The target was an SUI1 domain-containing protein from Pseudobdellovibrionaceae.

Target sequence: MSNTRTVYSTDPKDKVNCPECKRNFTDCKCMKQDLVDMSKVTVVLRLEKNGRGGKTVTIIEKLPRNETYLKELCREIKAKCASGGTHRLTKDQAVIEIQGDKLDVIKKILTQKLIKFKGF

Starting minibinder sequence: SNEMRLVWEMVSEEERRRIKRLVRRLSRKDRKKLLEMLKERMGDSEELRDAIKALGDPSVSEERKIELVAMHLAMAAVRNPVFARRLKRLIQ

Backbone model:
């Protein structure tokens, strides 16, 4: 298909379905559960020396309390930092922990994603 | 807003085309439903409310309506990695 050609489809059978639940994309329960309101979220960044060995870790706190969101954001940050890390969602915490001092890379990632942050 | 325009301009031409193709496959009712879901779940804004109004405005061209929906999908994907992954699978 040419990228300069405008083609409109009015055919109802061109529906878009979720690959997991097979429902219409706009009625998909999976997607609704994964959506997170970031408009009022400001995450908190800090460095910490952790445990035995005193290694530096970069902590991202006050993240949205959504397991799928934390898992996916953590995966992306680990890949871009080339670093180990984990996420935690407990009663009191919604955090991502990245090995090393990765503040500068993490700030860049959050800025690109339009995620507000403070600290450090 | 400046942020949405900047995000849309930074999306590649190929990806803009794929997102618009997805939006063209949606009925008019589904386009509105999608923007309403984004508003409810990802944050209300004047821009999103204006886009919803524009979908029902006969003075707004069909191409502009498609572009407005696509721009809001791109914005949602920038802010939410889970949505970004799902959108990418849908526009393949």
């Amino acid at each position: 298909m040419s990228n300069t050609r405008t083609v409109y489809s009015t055919d109802p059978k061109d529906k878009v379905n979720c690959p997991e639940c097979k429902r219409n994309f706009t009625d998909c329960k999976c997607m609704k559960q994964d959506l997170v309101d970031m408009s009022k979220v400001t995450v908190v960044l800090r460095l910490e020396k952790n445990g035995r060995g005193g290694k530096t870790v970069t902590i991202i706190e006050k993240l949205p309390r959504n397991e799928t969101y934390l898992k996916e954001l953590c995966r992306e940050i680990k890949a871009k930092c080339a670093s180990g890390g984990t996420h935690r969602l407990t009663k009191d915490q919604a955090v991502i922990e990245i090995q090393g001092d990765k503040l500068d890379v993490i700030k860049k990632i959050l800025t690109q994603k339009l995620i507000k942050f403070k600290g450090f | 807003s400046n942020e949405m325009r900047l995000v849309w301009e930074m999306v590649s031409e190929e990806e803009r085309r794929r997102i618009k193709r997805l939006v063209r496959r949606l009925s008019r009712k589904d386009r509105k439903k999608l923007l309403e879901m984004l508003k409810e779940r990802m944050g209300d804004s004047e821009e999103l409310r204006d886009a919803i109004k524009a979908l029902g405005d006969p003075s707004v061209s069909e191409e502009r309506k498609i572009e407005l929906v696509a721009m809001h999908l791109a914005m949602a994907a920038v802010r939410n990695p889970v949505f970004a992954r799902r959108l990418k699978r849908l526009i393949q």

All structures and binding effects described here were computed; none were measured.

The first variant changed the binder's methionine 42 to phenylalanine, arginine 79 to lysine and asparagine 80 to aspartate. Met42 had rested on target Leu35 and Arg79 on target Leu114, while Asn80 touched target Tyr69 and hydrogen-bonded to the backbone of target Asp34. In the prediction, the trio appeared severely detrimental to binding. No reliable bound arrangement emerged, leaving the cause open, though an acid at 80 might be repelled by Asp34.

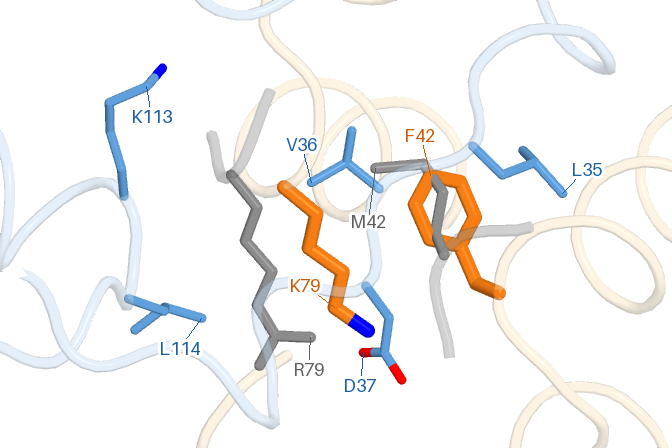
Binder arginine 79 to lysine and methionine 42 to phenylalanine near target Leu35, Lys113 and Leu114, with old side chains gray, new ones orange and target residues blue. Here and below, any dashes link polar atoms that lie close in one sampled model; a bond that most other predictions lack is treated as absent in the text.

The next variant swapped methionine 37 to phenylalanine, proline 81 to lysine and arginine 85 to glutamine. Met37 had lain against target Met31, Lys32 and Leu35, and Pro81 against target Tyr69, Glu72 and Leu73; Arg85 formed a salt bridge with Glu72. Computationally, this binder bound very unfavorably compared with the running best, still the starting design. It could not be placed on the target with confidence, so no single swap could be blamed.

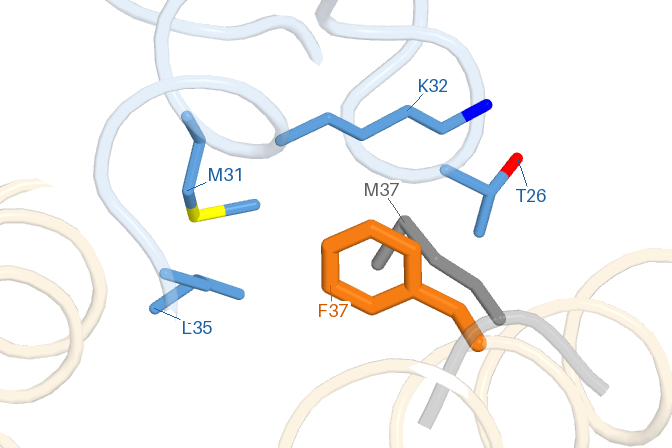
Methionine 37 to phenylalanine, with target Thr26, Met31, Lys32 and Leu35.

Arginine 41 to leucine was combined with arginine 86 to lysine and arginine 89 to histidine. Arg41 had touched target Lys32 and Leu35 and hydrogen-bonded to the backbones of target Lys32 and Asp37. Arg86 formed salt bridges with target Glu20 and Asp34, and Arg89 grazed target Pro19. Bottom line on these swaps: poorer predicted binding. Leu41 kept only Leu35, Lys86 paired with Glu20 but not Asp34, and His89 settled on Pro19. The lost polar contacts probably mattered, since arginine can engage more partners at once than its replacements.

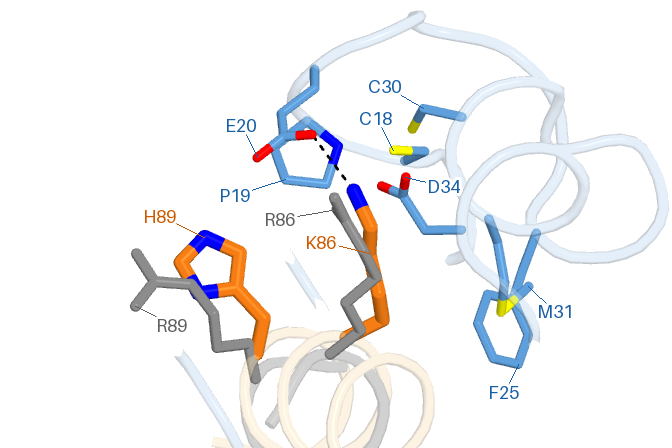
Arginine 86 to lysine and arginine 89 to histidine, with target Pro19, Glu20 and Asp34.

Another variant took glutamate 3 to aspartate, arginine 21 to glutamine and leucine 34 to alanine. Glu3 had touched target Leu114 and Leu34 target Phe25, while Arg21 had no lasting partner. What the variant did to predicted binding, relative to the running best, was essentially nothing, and it was not kept. Asp3 and Ala34 only brushed the target, and Gln21 stayed clear. The binder's Leu26 and Met37 picked up target Phe25, perhaps making up for the smaller side chain.

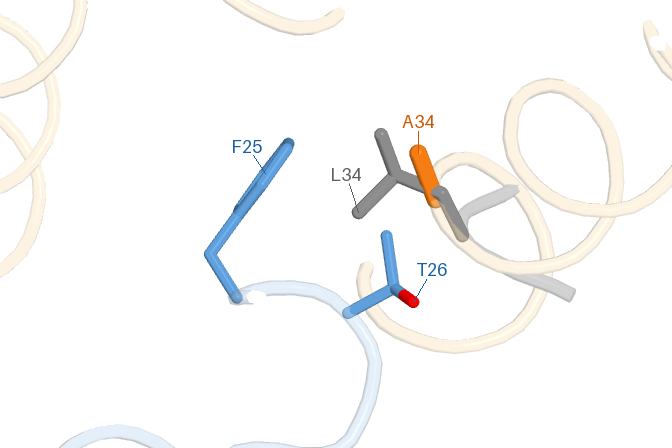
Leucine 34 to alanine, with target Phe25 and Thr26.

Arginine 79 to glutamine was tested alone, replacing the residue at the end of helix 5 that leaned on target Leu114. The swap appeared beneficial to modelled binding and became the running best. Gln79 lay against target Met38 instead, and new hydrogen bonds joined binder Asp30 to target Thr26 and binder Arg41 to the backbone of target Leu35. A neutral side chain may have been easier to accommodate near the positive charge of target Lys113.

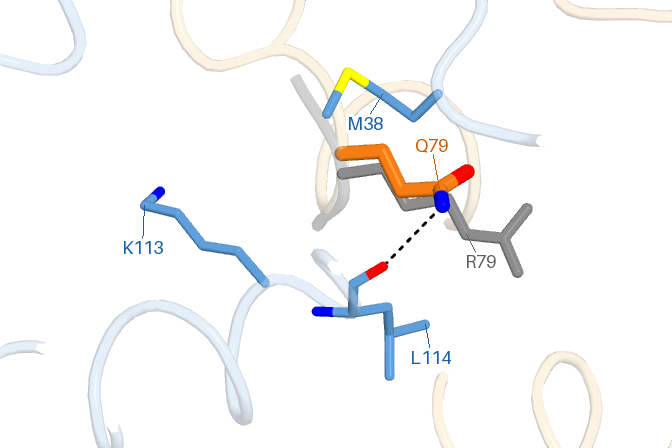
Arginine 79 to glutamine, with target Met38, Lys113 and Leu114.

Next door, valine 78 to lysine replaced a small hydrophobic residue nestled against target Lys113 and Leu114. Computationally, the binder carrying it bound unfavorably compared with the running best. Lys78 hydrogen-bonded to the backbone of target Gln112 and kept Leu114, but left Lys113, and binder Arg41 lost its bond to target Leu35. Again, positive charge seemed poorly suited to this spot.

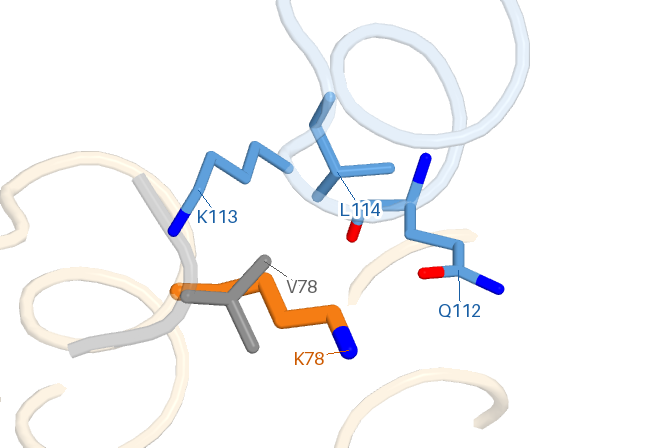
Valine 78 to lysine, with target Gln112, Lys113 and Leu114.

Two loop residues changed together, leucine 26 to methionine and asparagine 80 to tyrosine. Leu26 had been touching target Val16 and Thr26, while Asn80 now touched target Leu35 and hydrogen-bonded to the backbone of target Val36. Bottom line on the pair: improved predicted binding, and a new running best. Met26 contacted target Val16 and Phe25. Tyr80 retained a bond to Val36 and spread across target Asp34, Leu35, Val36, Met38 and Tyr69. A large ring with a polar tip plausibly suited this mostly hydrophobic patch, although neither swap was tested separately.

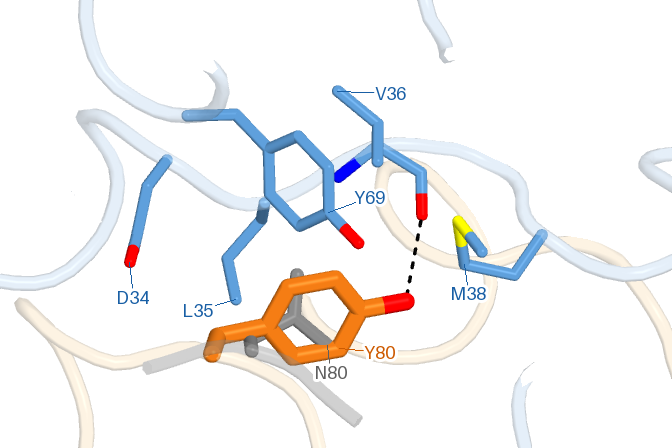
Asparagine 80 to tyrosine, with target Asp34, Leu35, Val36, Met38 and Tyr69.

Aspartate 30 to threonine altered a helix 3 residue that sat against target Thr26. What this variant did to computed binding, relative to the running best, was reduce it sharply. Thr30 hydrogen-bonded to target Asp14 instead, while binder Arg41 lost its bond to target Lys32 and binder Met42 left target Leu35. Losses farther along the helix suggested that residue 30 helped seat the whole of it.

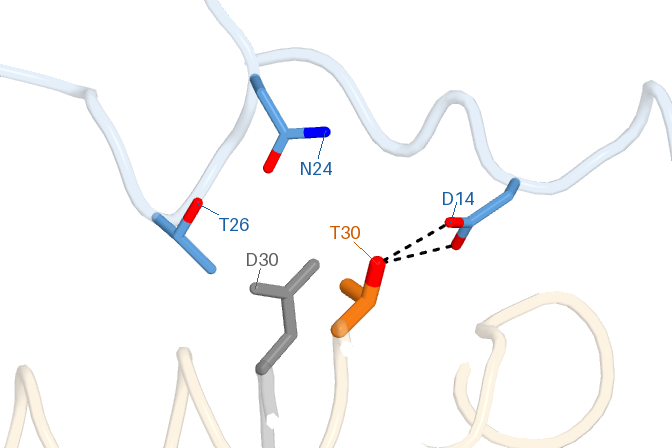
Aspartate 30 to threonine, with target Asp14, Asn24 and Thr26.

Methionine 37 to asparagine was paired with arginine 86 to valine. Met37 had been resting on target Lys32 and Leu35, and Arg86 on target Glu20 and Met31. In the model, the pair appeared strongly detrimental to binding. Asn37 bonded to the backbone of target Thr26, and Val86 touched target Cys18, Glu20 and Phe25, but binder Arg41 lost its bonds to target Lys32 and Asp37. Loosening Arg41 and removing a positive charge beside Glu20 could both have contributed.

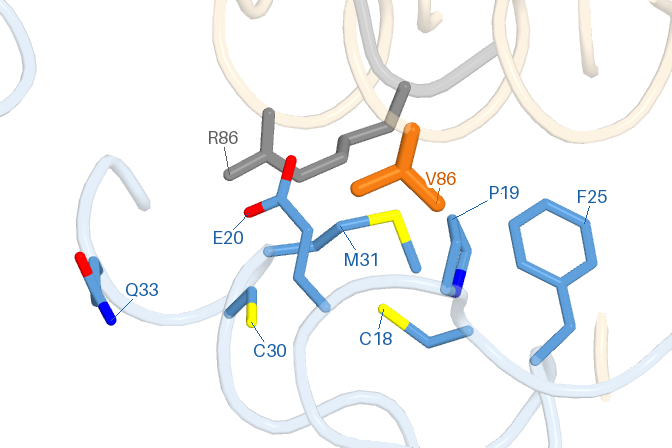
Arginine 86 to valine, with target Cys18, Glu20, Phe25 and Met31.

The following variant changed leucine 73 to tryptophan, valine 82 to alanine and phenylalanine 83 to valine. Leu73 had touched target Phe25, Val82 target Asp34 and Glu72, and Phe83 target Met31 and Leu35; the backbones of 82 and 83 both bonded to Asp34. Computationally, this binder bound far less favorably than the running best. It shifted position, leaving Trp73 on Met31, Ala82 on Asp34 and Val83 on Leu35, without those hydrogen bonds. Redistributing so much bulk probably spoiled the hydrophobic fit.

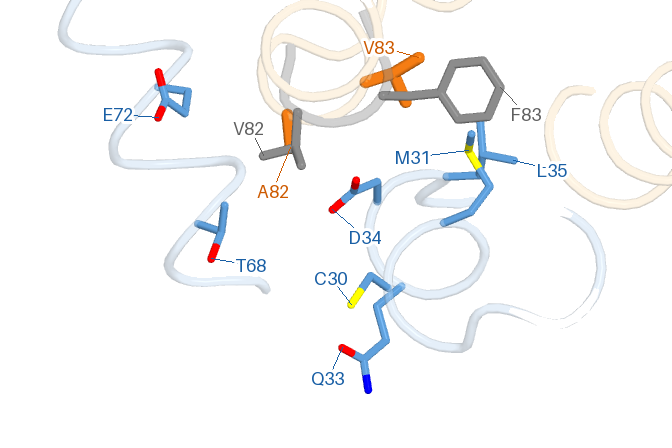
Valine 82 to alanine and phenylalanine 83 to valine, with target Met31, Asp34, Leu35 and Glu72.

Aspartate 30 to glutamate was then tried with methionine 37 to asparagine, replacing the helix 3 residues that lay on target Thr26 and on target Lys32 and Leu35, respectively. Bottom line on this combination: much poorer predicted binding. Glu30 hydrogen-bonded to target Asn24 and Asn37 to the backbone of Thr26, but the binder moved, and its Arg41 again lost the bonds to target Lys32 and Asp37. The new bonds apparently came at the expense of existing ones.

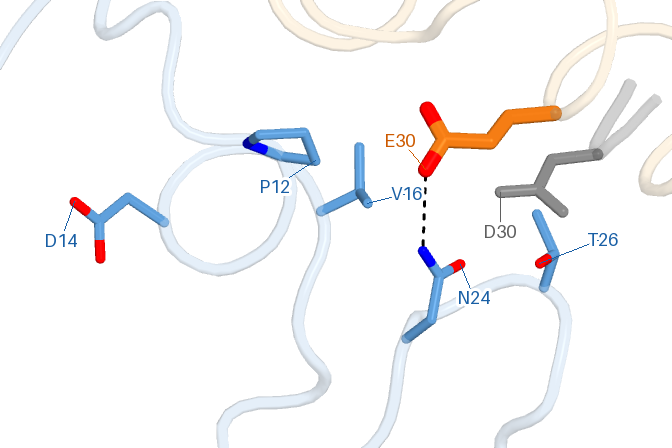
Aspartate 30 to glutamate, with target Asp14, Asn24 and Thr26.

Aspartate 30 to glutamate and methionine 37 to asparagine were also combined with valine 82 to glycine. Besides the same helix 3 contacts, this affected Val82, which pressed on target Asp34 and Glu72 near the start of helix 6. What the variant did to predicted binding, relative to the running best, was improve it, and all three swaps were carried forward. Glu30 bonded to target Asn24, Asn37 bonded to target Asp27 and the Thr26 backbone, and Arg41 kept its bonds. Gly82 hardly touched the target, yet it was the only difference from the previous variant. Removing the valine may have given the binder room to make the new and old bonds together.

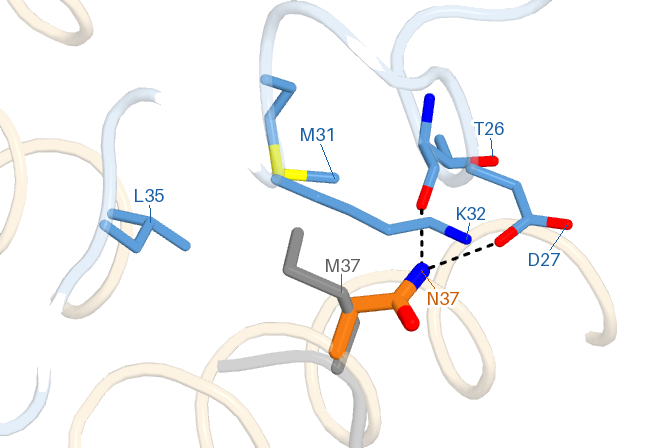
Methionine 37 to asparagine, with target Thr26, Asp27 and Met31.

Glutamate 30 to isoleucine replaced the side chain that now bonded to target Asn24 and lay along target Thr26. The swap appeared highly detrimental to computed binding. Ile30 still touched Thr26 but could not form the hydrogen bond. Taken with the threonine result, this suggested a preference for an acidic side chain over a short, branched one.

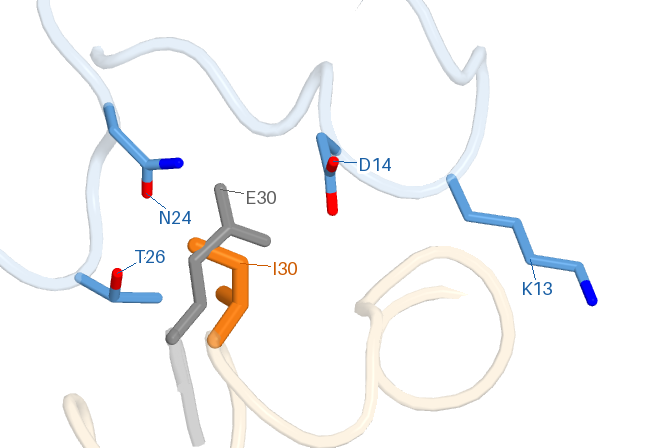
Glutamate 30 to isoleucine, with target Asn24 and Thr26.

A further variant swapped arginine 25 to aspartate, proline 81 to valine and leucine 90 to glutamine. Arg25 had touched target Lys15, Pro81 target Glu72 and Leu73, and Leu90 target Pro19 and Phe25. Computationally, it bound very unfavorably compared with the running best. No dependable complex was obtained, so the cause stayed uncertain. The loss of a rigid proline at the start of helix 6 and of a hydrophobic partner for Phe25 were both candidates.

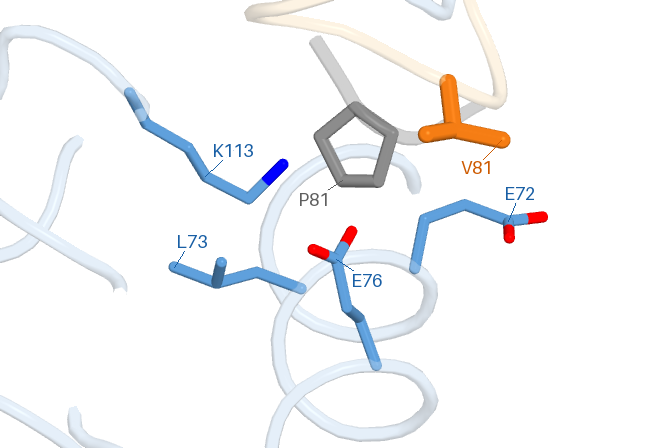
Proline 81 to valine, overlaid on the earlier design's pose, with target Glu72, Leu73 and Glu76.

Methionine 75 to phenylalanine and glutamine 79 to histidine both fell in helix 5. Met75 had rested on target Leu114, and Gln79 by now only skimmed target Tyr69, Lys113 and Leu114. Bottom line on these swaps: poorer modelled binding. Both rings lay against Leu114, and His79 hydrogen-bonded to the backbone of Lys113. The contacts did not explain the decline.

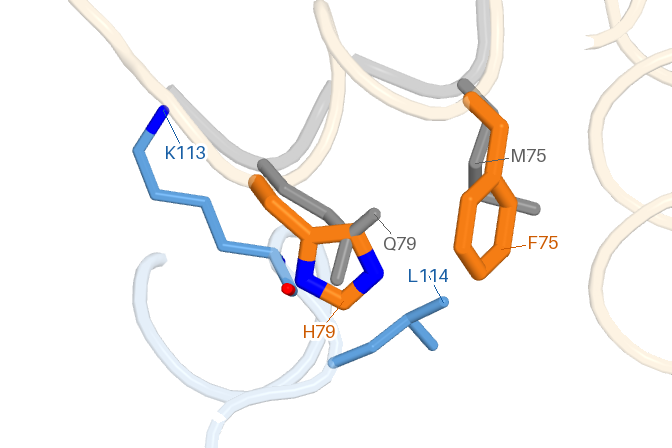
Glutamine 79 to histidine and methionine 75 to phenylalanine, with target Lys113 and Leu114.

Leucine 90 to phenylalanine enlarged the helix 6 residue lying on target Pro19 and Phe25. What it did to predicted binding, relative to the running best, was reduce it greatly. Phe90 reached target Val16, Asn17, Cys18, Phe25 and Met31, but binder Met26, Glu30 and Lys33 lost their packing against target Val16, Asn24 and Asp27, respectively. The ring probably wedged in and pushed this part of the interface apart.

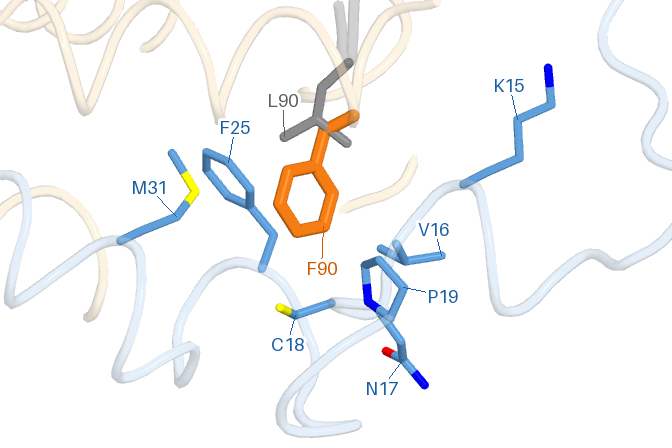
Leucine 90 to phenylalanine, with target Val16, Cys18, Pro19, Phe25 and Met31.

Methionine 26 to glutamate was combined with asparagine 37 to methionine. Met26 had covered target Val16 and Thr26, and Asn37 had hydrogen-bonded to target Thr26 and Asp27. The pair appeared severely detrimental to predicted binding. Glu26 kept only Thr26, Met37 returned to target Lys32 and Leu35, and binder Glu30 lost its bond to target Asn24. Uncovering Val16 and dismantling the hydrogen bonds were both plausible causes.

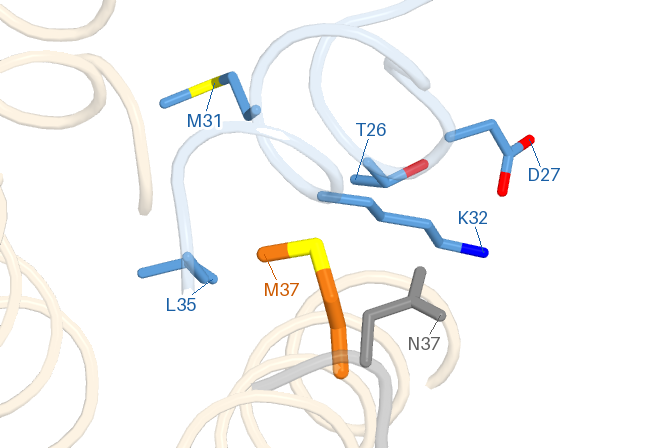
Asparagine 37 to methionine, with target Thr26, Asp27, Lys32 and Leu35.

The best design overall carried Met26, Glu30, Asn37, Gln79, Tyr80 and Gly82. It had a confidently modelled interface and was predicted to bind far better than the starting design.

Final sequence: SNEMRLVWEMVSEEERRRIKRLVRRMSRKERKKLLENLKERMGDSEELRDAIKALGDPSVSEERKIELVAMHLAMAAVQYPGFARRLKRLIQ

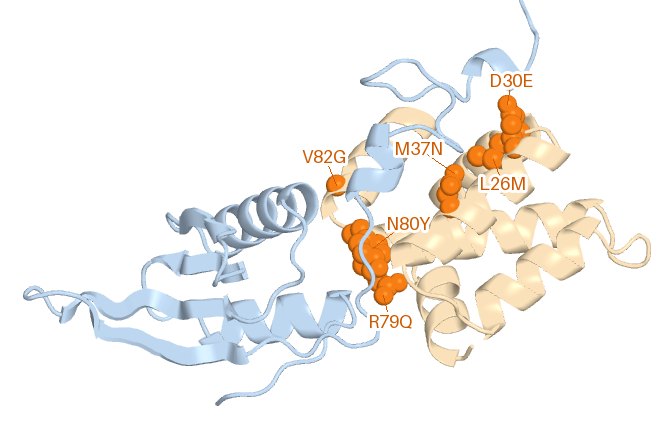
The final complex, with the target pale blue, the binder pale orange and side chains that differ from the start as orange spheres.

The predictions favored a binder that gripped the target's Asn24 to Asp37 stretch with hydrogen bonds from helix 3: glutamate at 30 for Asn24, asparagine at 37 for Thr26 and Asp27, and arginine at 41 for the backbone around Lys32 and Leu35. Glu30 and Asn37 paid off only alongside glycine at 82. Binder arginines at 85, 86 and 89 complemented the target's acidic Glu20, Asp34 and Glu72.

Hydrophobic contact came from binder Tyr80 on target Leu35, Val36, Met38 and Tyr69, binder Phe83 on target Phe25, Met31 and Leu35, and binder Pro81 on target Glu72 and Leu73, though these positions were only varied alongside others. Medium-sized nonpolar side chains suited 26 and 90, facing target Val16, Pro19 and Phe25. Near target Lys113 and Leu114, the models preferred uncharged residues, with valine at 78 and glutamine at 79.

The predictions argued most directly against positive charge at 78 or 79, threonine or isoleucine at 30, and phenylalanine at 90. Added contacts generally did not help when they cost the hydrogen bonds or packing of helix 3.